Scientist: How does a small protein grip a beta strand whose backbone needs hydrogen-bond partners, while greasy and charged side chains crowd around it? That is the problem posed by this BTB domain-containing protein from Glomeraceae.

The target sequence is: MSTITADQVCQSNLPSLPSASSAIAPSKPLIENIPTPYIVAKLHEMGSTYFQDKYTAYAELRVDGIDKSFWVHKEYLELQSIFFNKLFVQVGQGDIILIPIPSPSTFEPILEYLYTGNDEKLYDLLNLDNYYDFWQNIDYLGLGNDIRAIVFAFIQNEVEKQ

The starting 63-residue minibinder is: MSFKEGLKLFKLFLKELKKAKKKEPNGRIFFAANAKDKDGDKYFLALVVNKDGSLELKIIKKN

Predicted complex (target, then binder):
């Protein structure tokens, strides 16, 4: 799901998998590739432990319009967002990241979703006044189909009422 | 990007850079944004302030 195809980013660097090497190596690779959707699912299982945990965070994220720091983890963001996938090609441990966002008020719930994958919690936050703001941020960050489907379900169920 | 959009991004960068440098004077700072020019072409912009004070600008056109 989230092997987001940025021009250079996904092909040039995959920091989630260390390579094993030795001077006299076996003829076969030592590390088998793990499909991205499986990695994201495992991240979501642990996400509540890591969300906003300063001590484990890779970088500090500051968002225009939000007066607090977000403590972010590279793997949680780069595998689920085209925007962050491109950004984390160059961001190093301990860096401070500054970004704008279309709708600051809906950013934190989206960030939490990237950590937890909790569809029901996100759906329950949607309402007639804010669903478009959520969509704008989802589109800006280049997020995947799972979160887009939540907003589409809200529109079908609550905006269009069948 | 249009001149107005570029000026807005530049002012945002300077404001946030001053905050970040006050908090972490020696920190490496990334400003990153999606941008669009007058023709509708989309770009990813990154502006980096390295620990030694040097600046790097990276612009990637989106397809």
């Amino acid at each position: 799901m989230s092997t987001i195809t940025a021009d250079q980013v996904c092909q040039s660097n995959l920091p989630s998998l260390p390579s094993a090497s030795s001077a006299i190596a076996p003829s076969k690779p030592l590390i088998e590739n793990i499909p991205t959707p499986y990695i994201v699912a495992k991240l979501h299982e642990m996400g509540s432990t890591y969300f906003q945990d300063k001590y484990t965070a890779y970088a500090e994220l500051r968002v225009d319009g939000i007066d607090k720091s977000f403590w972010v983890h590279k793997e949680y963001l780069e595998l689920q967002s085209i925007f962050f996938n491109k950004l984390f090609v160059q961001v190093g441990q301990g860096d401070i990241i500054l970004i704008p966002i279309p709708s600051p008020s809906t950013f934190e719930p989206i960030l939490e979703y990237l950590y937890t994958g909790n569809d029901e919690k996100l759906y329950d936050l949607l309402n007639l006044d804010n669903y478009y703001d959520f969509w704008q941020n989802i589109d800006y960050l280049g997020l995947g189909n799972d979160i887009r489907a939540i907003v589409f379900a809200f529109i079908q169920n609550e905006v269009e009422k069948q | 990007m249009s001149f107005k959009e570029g000026l807005k991004l530049f002012k945002l960068f300077l404001k946030e850079l001053k905050k970040a440098k006050k908090k972490e004077p020696n920190g490496r700072i990334f400003f990153a944004a999606n941008a669009k020019d007058k023709d509708g072409d989309k770009y990813f912009l990154a502006l980096v302030v390295n620990k030694d004070g040097s600046l790097e600008l990276k612009i990637i056109k989106k397809n």

Colleague: All structures and binding effects here are computed, not measured. The binder's first strand pairs with target I96 and L98, with its helix alongside. Each candidate is built from, and compared with, the best design so far, called the reference.

Scientist: Following R28L, how does binding compare with the reference?

Colleague: It is predicted to be worse. Binder R28, on the first strand, forms a salt bridge with target D95 and a hydrogen bond to the target's Q90 backbone. Leucine's side chain can do neither, a likely explanation, although the candidate cannot be placed reliably.

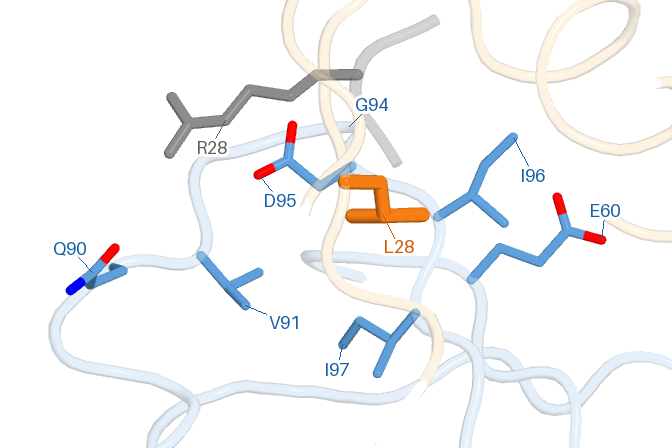
R28L overlaid on the earlier pose, with the old side chain gray, the new one orange and target residues, including Q90 and D95, blue. The close-ups each come from a single predicted structure, whose polar contacts are dashed; the text counts only contacts that most of the models share.

Scientist: If K23S, A33M and N34L go in, is the complex more or less stable?

Colleague: Less stable in the prediction, with an uncertain pose. In the reference, binder K23 bonds with target E60 and S69, A33 meets target P100, and N34 hydrogen-bonds with target Y140. Losing polar side chains may hurt, but no mutation is isolated.

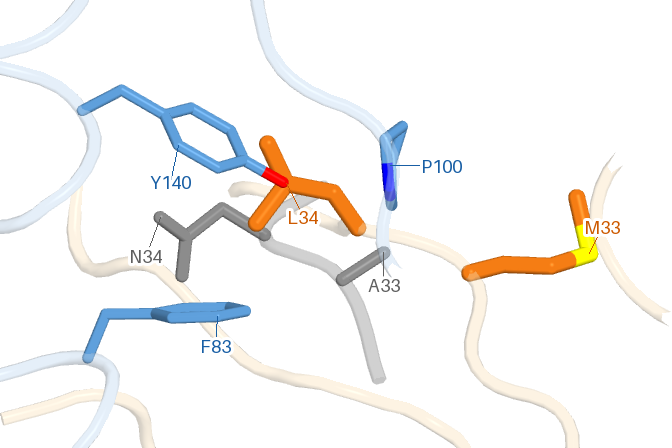
N34L and A33M overlaid on the earlier pose, beside target F83, P100 and Y140.

Scientist: Is the candidate with F30I and F31I a stronger or weaker binder?

Colleague: Far stronger, as modelled, and it becomes the reference. Binder I30 keeps the strand pairing and target V91, trading contact with target Q90 for D95. Binder I31 retains target L98 but leaves P100. Beta-branched side chains favor strands, so the pair may steady this edge.

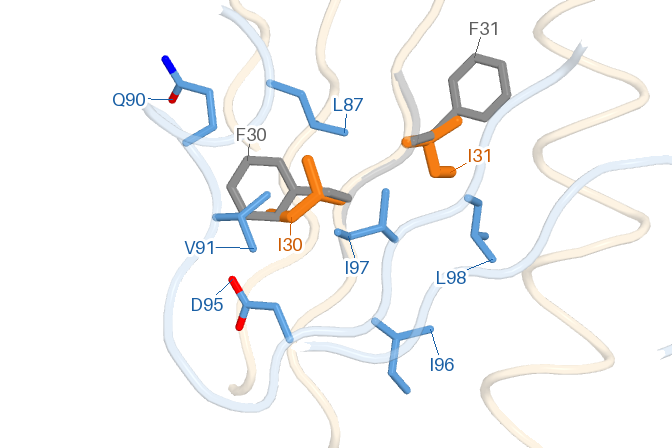
F30I and F31I beside target V91, D95 and L98.

Scientist: Is the version with K23G and R28H a better binder?

Colleague: No, it is expected to be poorer. Glycine removes the helix's salt bridge to target E60. Binder H28 hydrogen-bonds with target D95, but lacks arginine's salt bridge and its bond to target Q90. Either mutation could be responsible.

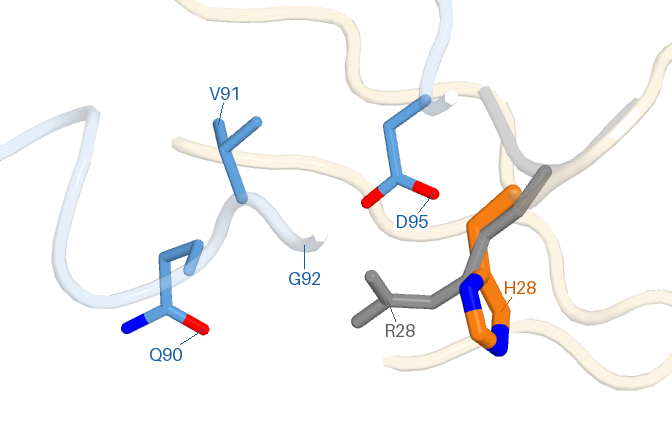
R28H beside target Q90 and D95.

Scientist: After I31H, how does binding compare?

Colleague: It is computed to be far worse, with no dependable pose. Binder I31 rests against target L98, and a polar imidazole probably suits that hydrocarbon neighbor poorly.

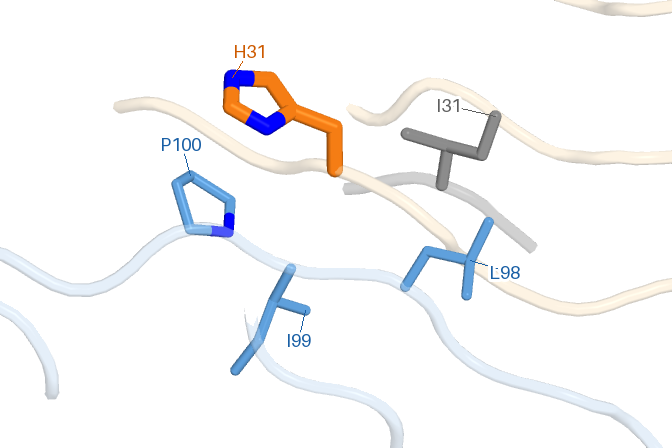
I31H overlaid on the earlier pose, near target L98, I99 and P100.

Scientist: Would L17Q, E24W and R28Y make the complex more or less stable?

Colleague: Far less stable, by prediction, and its arrangement is unclear. In the reference, binder L17 grazes target L98, while the loop's E24 lies against target I96. Tyrosine cannot reproduce R28's charge pairing with target D95, though all three mutations may contribute.

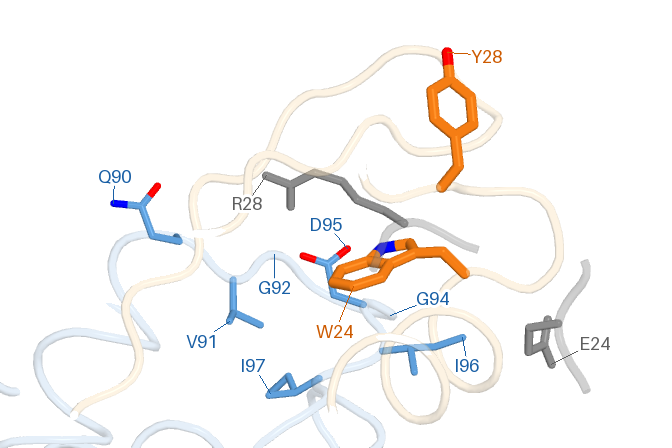
R28Y and E24W overlaid on the earlier pose, near target Q90, D95 and I96.

Scientist: Is the candidate with K19G, R28S and A33S stronger or weaker?

Colleague: Far weaker in the model, without a trustworthy placement. Removing binder K19 should ease repulsion from target R62, but glycine can loosen a helix. The serines also replace side chains that meet target D95 and P100, plausibly adding to the cost.

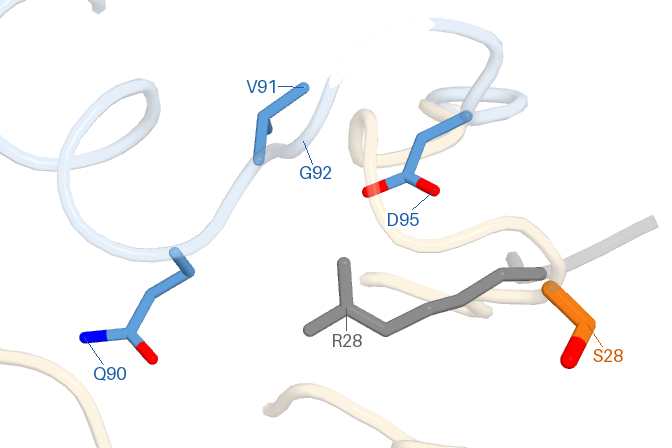
R28S overlaid on the earlier pose, near target Q90 and D95.

Scientist: Do L9F and K62L give a better binder?

Colleague: Yes, a better one is predicted, and both carry forward. Binder L62, in a loop, leans against target K86, which the old lysine only brushes; removing a like charge may help. Helix position 9 has no lasting contact either way, and the pose shifts, so credit stays uncertain.

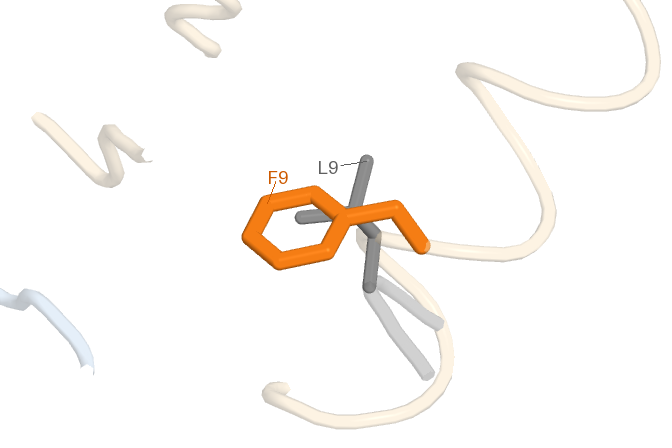
L9F with the old binder overlaid on the new pose and no target residue close enough to draw.

Scientist: Following I30D, how does the binder compare?

Colleague: Predicted binding is far worse, and the pose is unresolved. Binder I30 touches target V91 and D95. Aspartate would put a charge beside the first and probably repel the second.

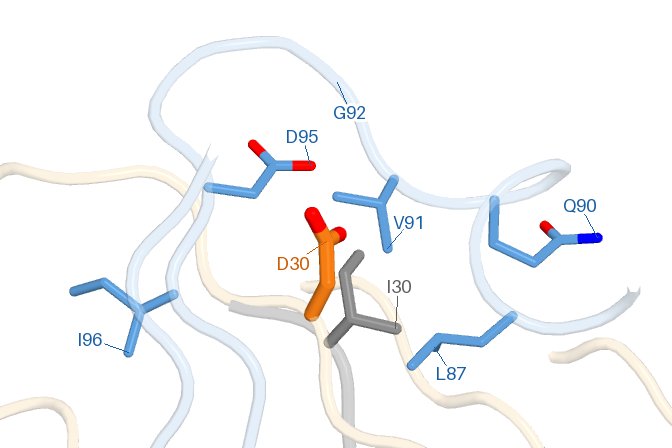
I30D overlaid on the earlier pose, near target V91 and D95.

Scientist: With F3L, I30Y and E56T, is the complex more or less stable?

Colleague: Far less stable, as computed, with no convincing arrangement. Binder F3 and E56 have no regular target partners, so suspicion falls on tyrosine's bulk beside target V91 and D95. Effects on the binder's own fold remain possible.

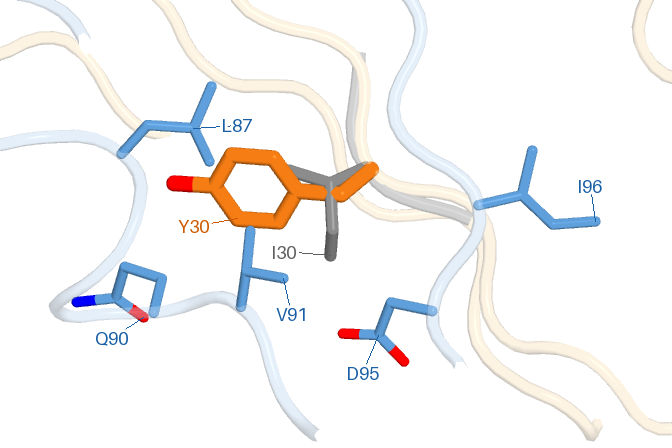
I30Y beside target Q90, V91 and D95.

Scientist: Is the L12K candidate stronger or weaker?

Colleague: Stronger in the prediction, making it the reference. The pose moves, but neither side chain at this helix position holds a consistent target contact, so contacts do not explain the gain.

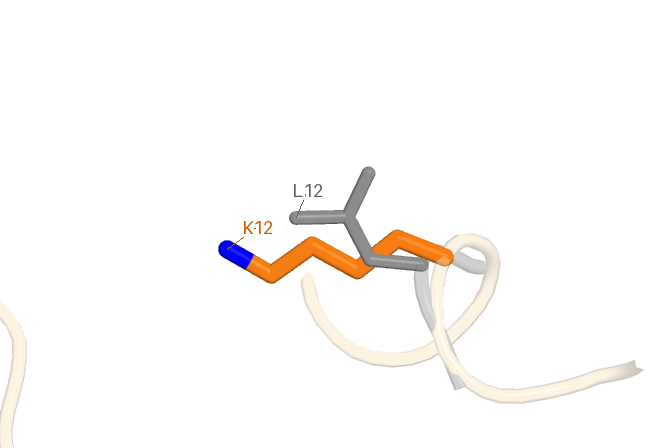
L12K with the old binder overlaid on the new pose and no target residue within drawing range.

Scientist: Is the A20I version a better binder?

Colleague: No, it is modelled as poorer. On the helix, alanine skims target I96, whereas isoleucine engages both I96 and L98. However, binder K23 loses its salt bridge to target E60, which may offset the added contact in this setting.

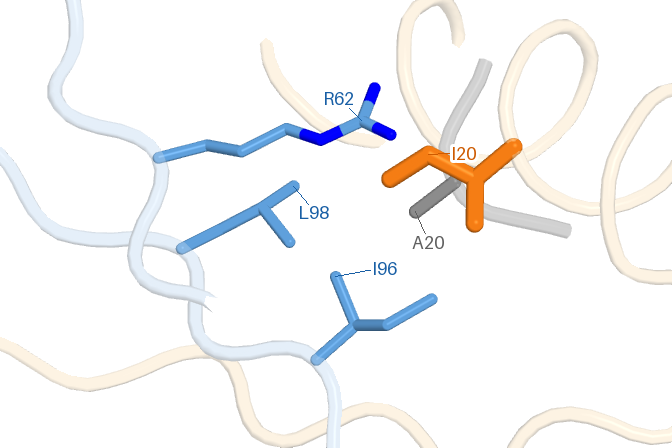
A20I beside target R62, I96 and L98.

Scientist: After F13Q and G27V, how does binding compare?

Colleague: It is predicted to be comparable, so neither is kept. Helix position 13 switches from target P100 to L98, and binder V27, in the loop, gains target I96. Meanwhile, binder K23 and E24 lose their contacts, so gains and losses may cancel.

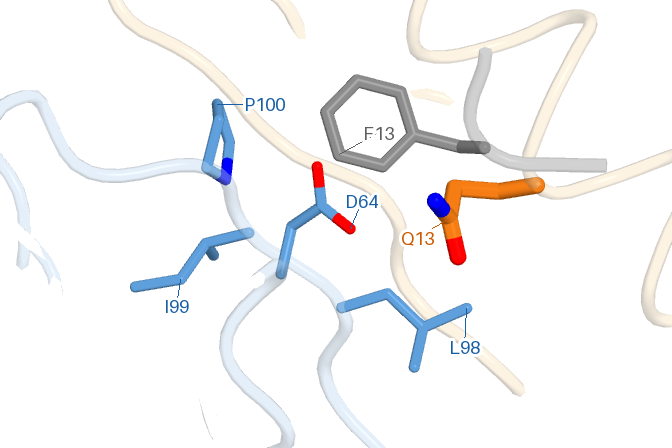
F13Q beside target D64, L98 and P100.

Scientist: If A32F and N34P go in, is the complex more or less stable?

Colleague: Far less stable, the model suggests. Binder F32 adds contacts including target L87 and V91, but the pose shifts, and position 34 loses target F83 and its hydrogen bonds with Y140. Proline lacks both asparagine's amide and a backbone NH, and may distort the strand.

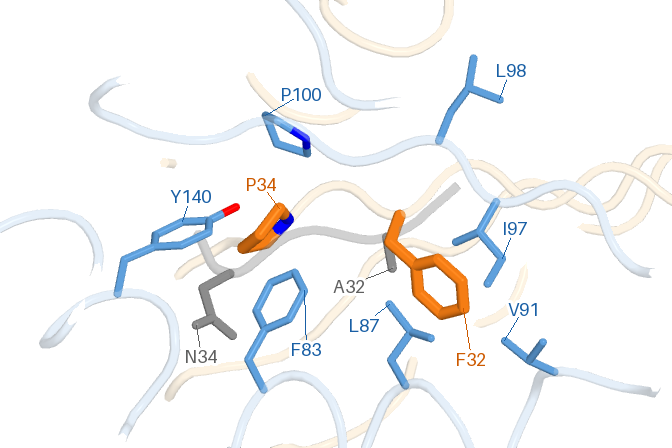
A32F and N34P beside target F83, L87, V91 and Y140.

Scientist: Is the candidate with L17H, K23I and A33L stronger or weaker?

Colleague: Far weaker, by prediction. Binder position 17 loses its light touch on target L98, and position 23 its salt bridge to target E60. Binder L33 still meets target P100. These modest changes do not fully explain so large a drop.

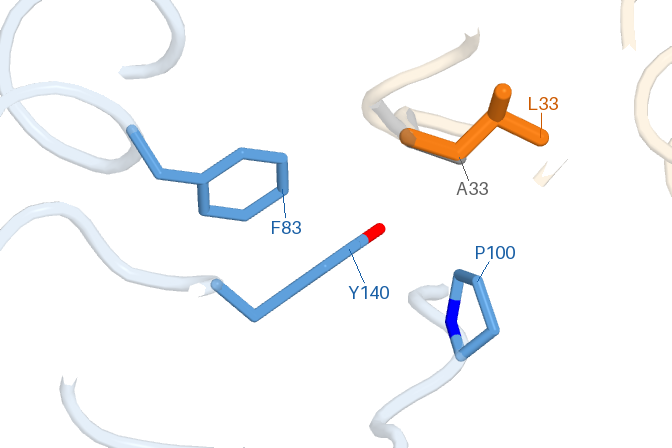
A33L beside target F83, P100 and Y140.

Scientist: Do E16G, R28N and F44N make a better binder?

Colleague: No, a far poorer one is expected. Glycine removes a like charge near target D64, but binder N28 lacks the salt bridge to target D95. On the second strand, binder F44 covers target F83, K86 and L87, whereas asparagine reaches only K86. Both losses plausibly matter.

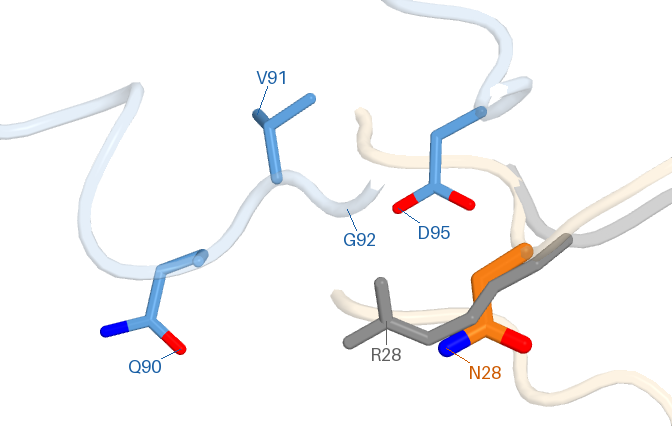
R28N beside target Q90 and D95.

Scientist: Following G27V alone, how does binding compare?

Colleague: It is computed to be far worse. Valine adds contacts with target D95 and I96, but the pose shifts and binder F13 leaves target P100. The loop may prefer glycine's flexibility in this setting, although the earlier paired candidate suggests that F13Q can compensate.

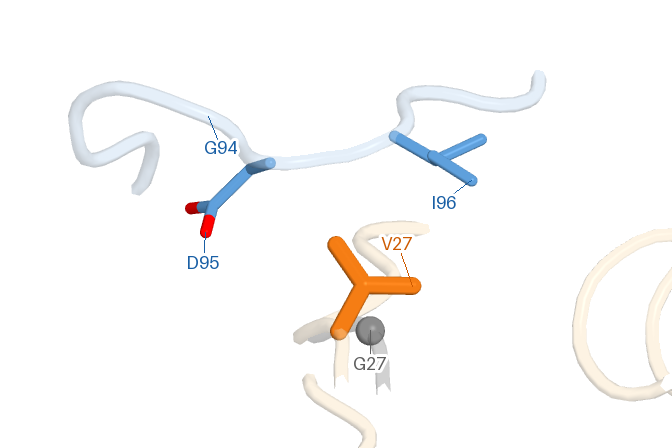
G27V beside target G94, D95 and I96.

Scientist: Would F13Q, L17A and A20I make the complex more or less stable?

Colleague: More stable, as predicted, and all three carry forward. Binder Q13 trades target P100 for L98, A17 still grazes that leucine, and I20 spans target R62, I96 and L98. The salt bridge to target E60 goes, as with A20I alone. Since that single mutation ranks worse, its helix neighbors may help accommodate it here.

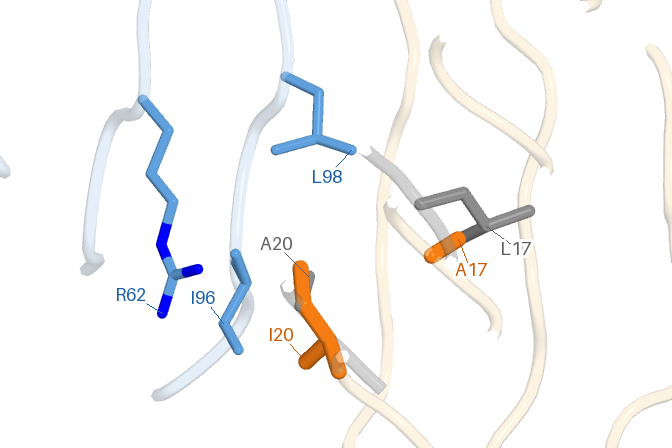
A20I and L17A beside target R62, I96 and L98.

Scientist: Is the candidate with A32F, F44Y and L45Y stronger or weaker?

Colleague: Neither; predicted binding is about on par, and the reference stays. Binder F32 gains target F83, K86 and L87, while position 44 gives up target L87 and position 45 remains without a regular partner. Contact seems mostly redistributed.

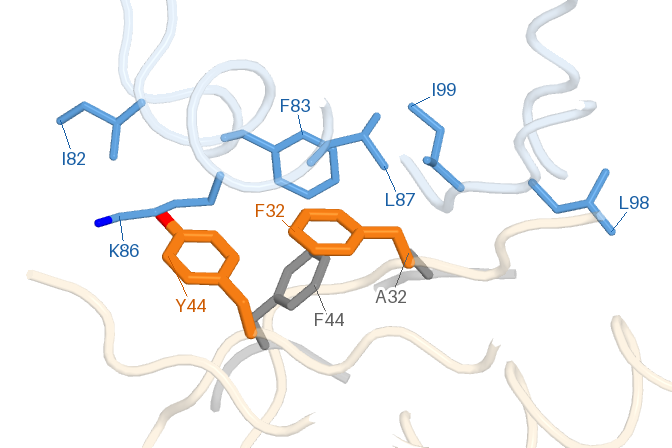
A32F and F44Y beside target F83, K86 and L87.

Scientist: Which design ranks highest overall?

Colleague: The one carrying L9F, L12K, F13Q, L17A, A20I, F30I, F31I and K62L. It is predicted to bind far better than the start, with a confidently modelled interface where binder F9 meets target D64, I99 and P100, and binder K12 forms a salt bridge with target D64.

Its sequence is: MSFKEGLKFFKKQLKEAKKIKKKEPNGRIIIAANAKDKDGDKYFLALVVNKDGSLELKIIKLN

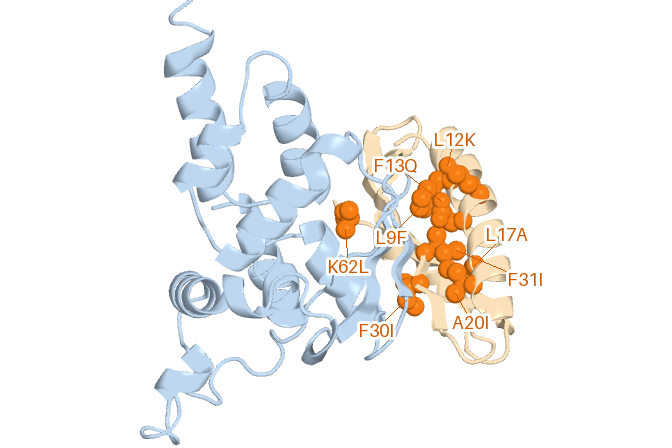
The whole final complex, with the target pale blue, the binder pale orange and side chains that differ from the start as orange spheres.

Scientist: What does this target want from a binder?

Colleague: The predictions favor a strand paired with target I96 and L98, carrying arginine at 28 for target D95, isoleucines at 30 and 31 for target V91 and L98, and asparagine at 34 for target Y140. They also favor a small residue at binder position 33, an aromatic at 44 over target F83, lysine at 12, F9 together with L62, and I20 accompanied by Q13 and A17. Many of these preferences rest on grouped mutations.

They disfavor replacing binder R28, putting aspartate at 30 or histidine at 31, and probably proline within the strand. Extra bulk at binder position 20 or 27 is best avoided on its own: it adds contacts, yet lowers predicted binding.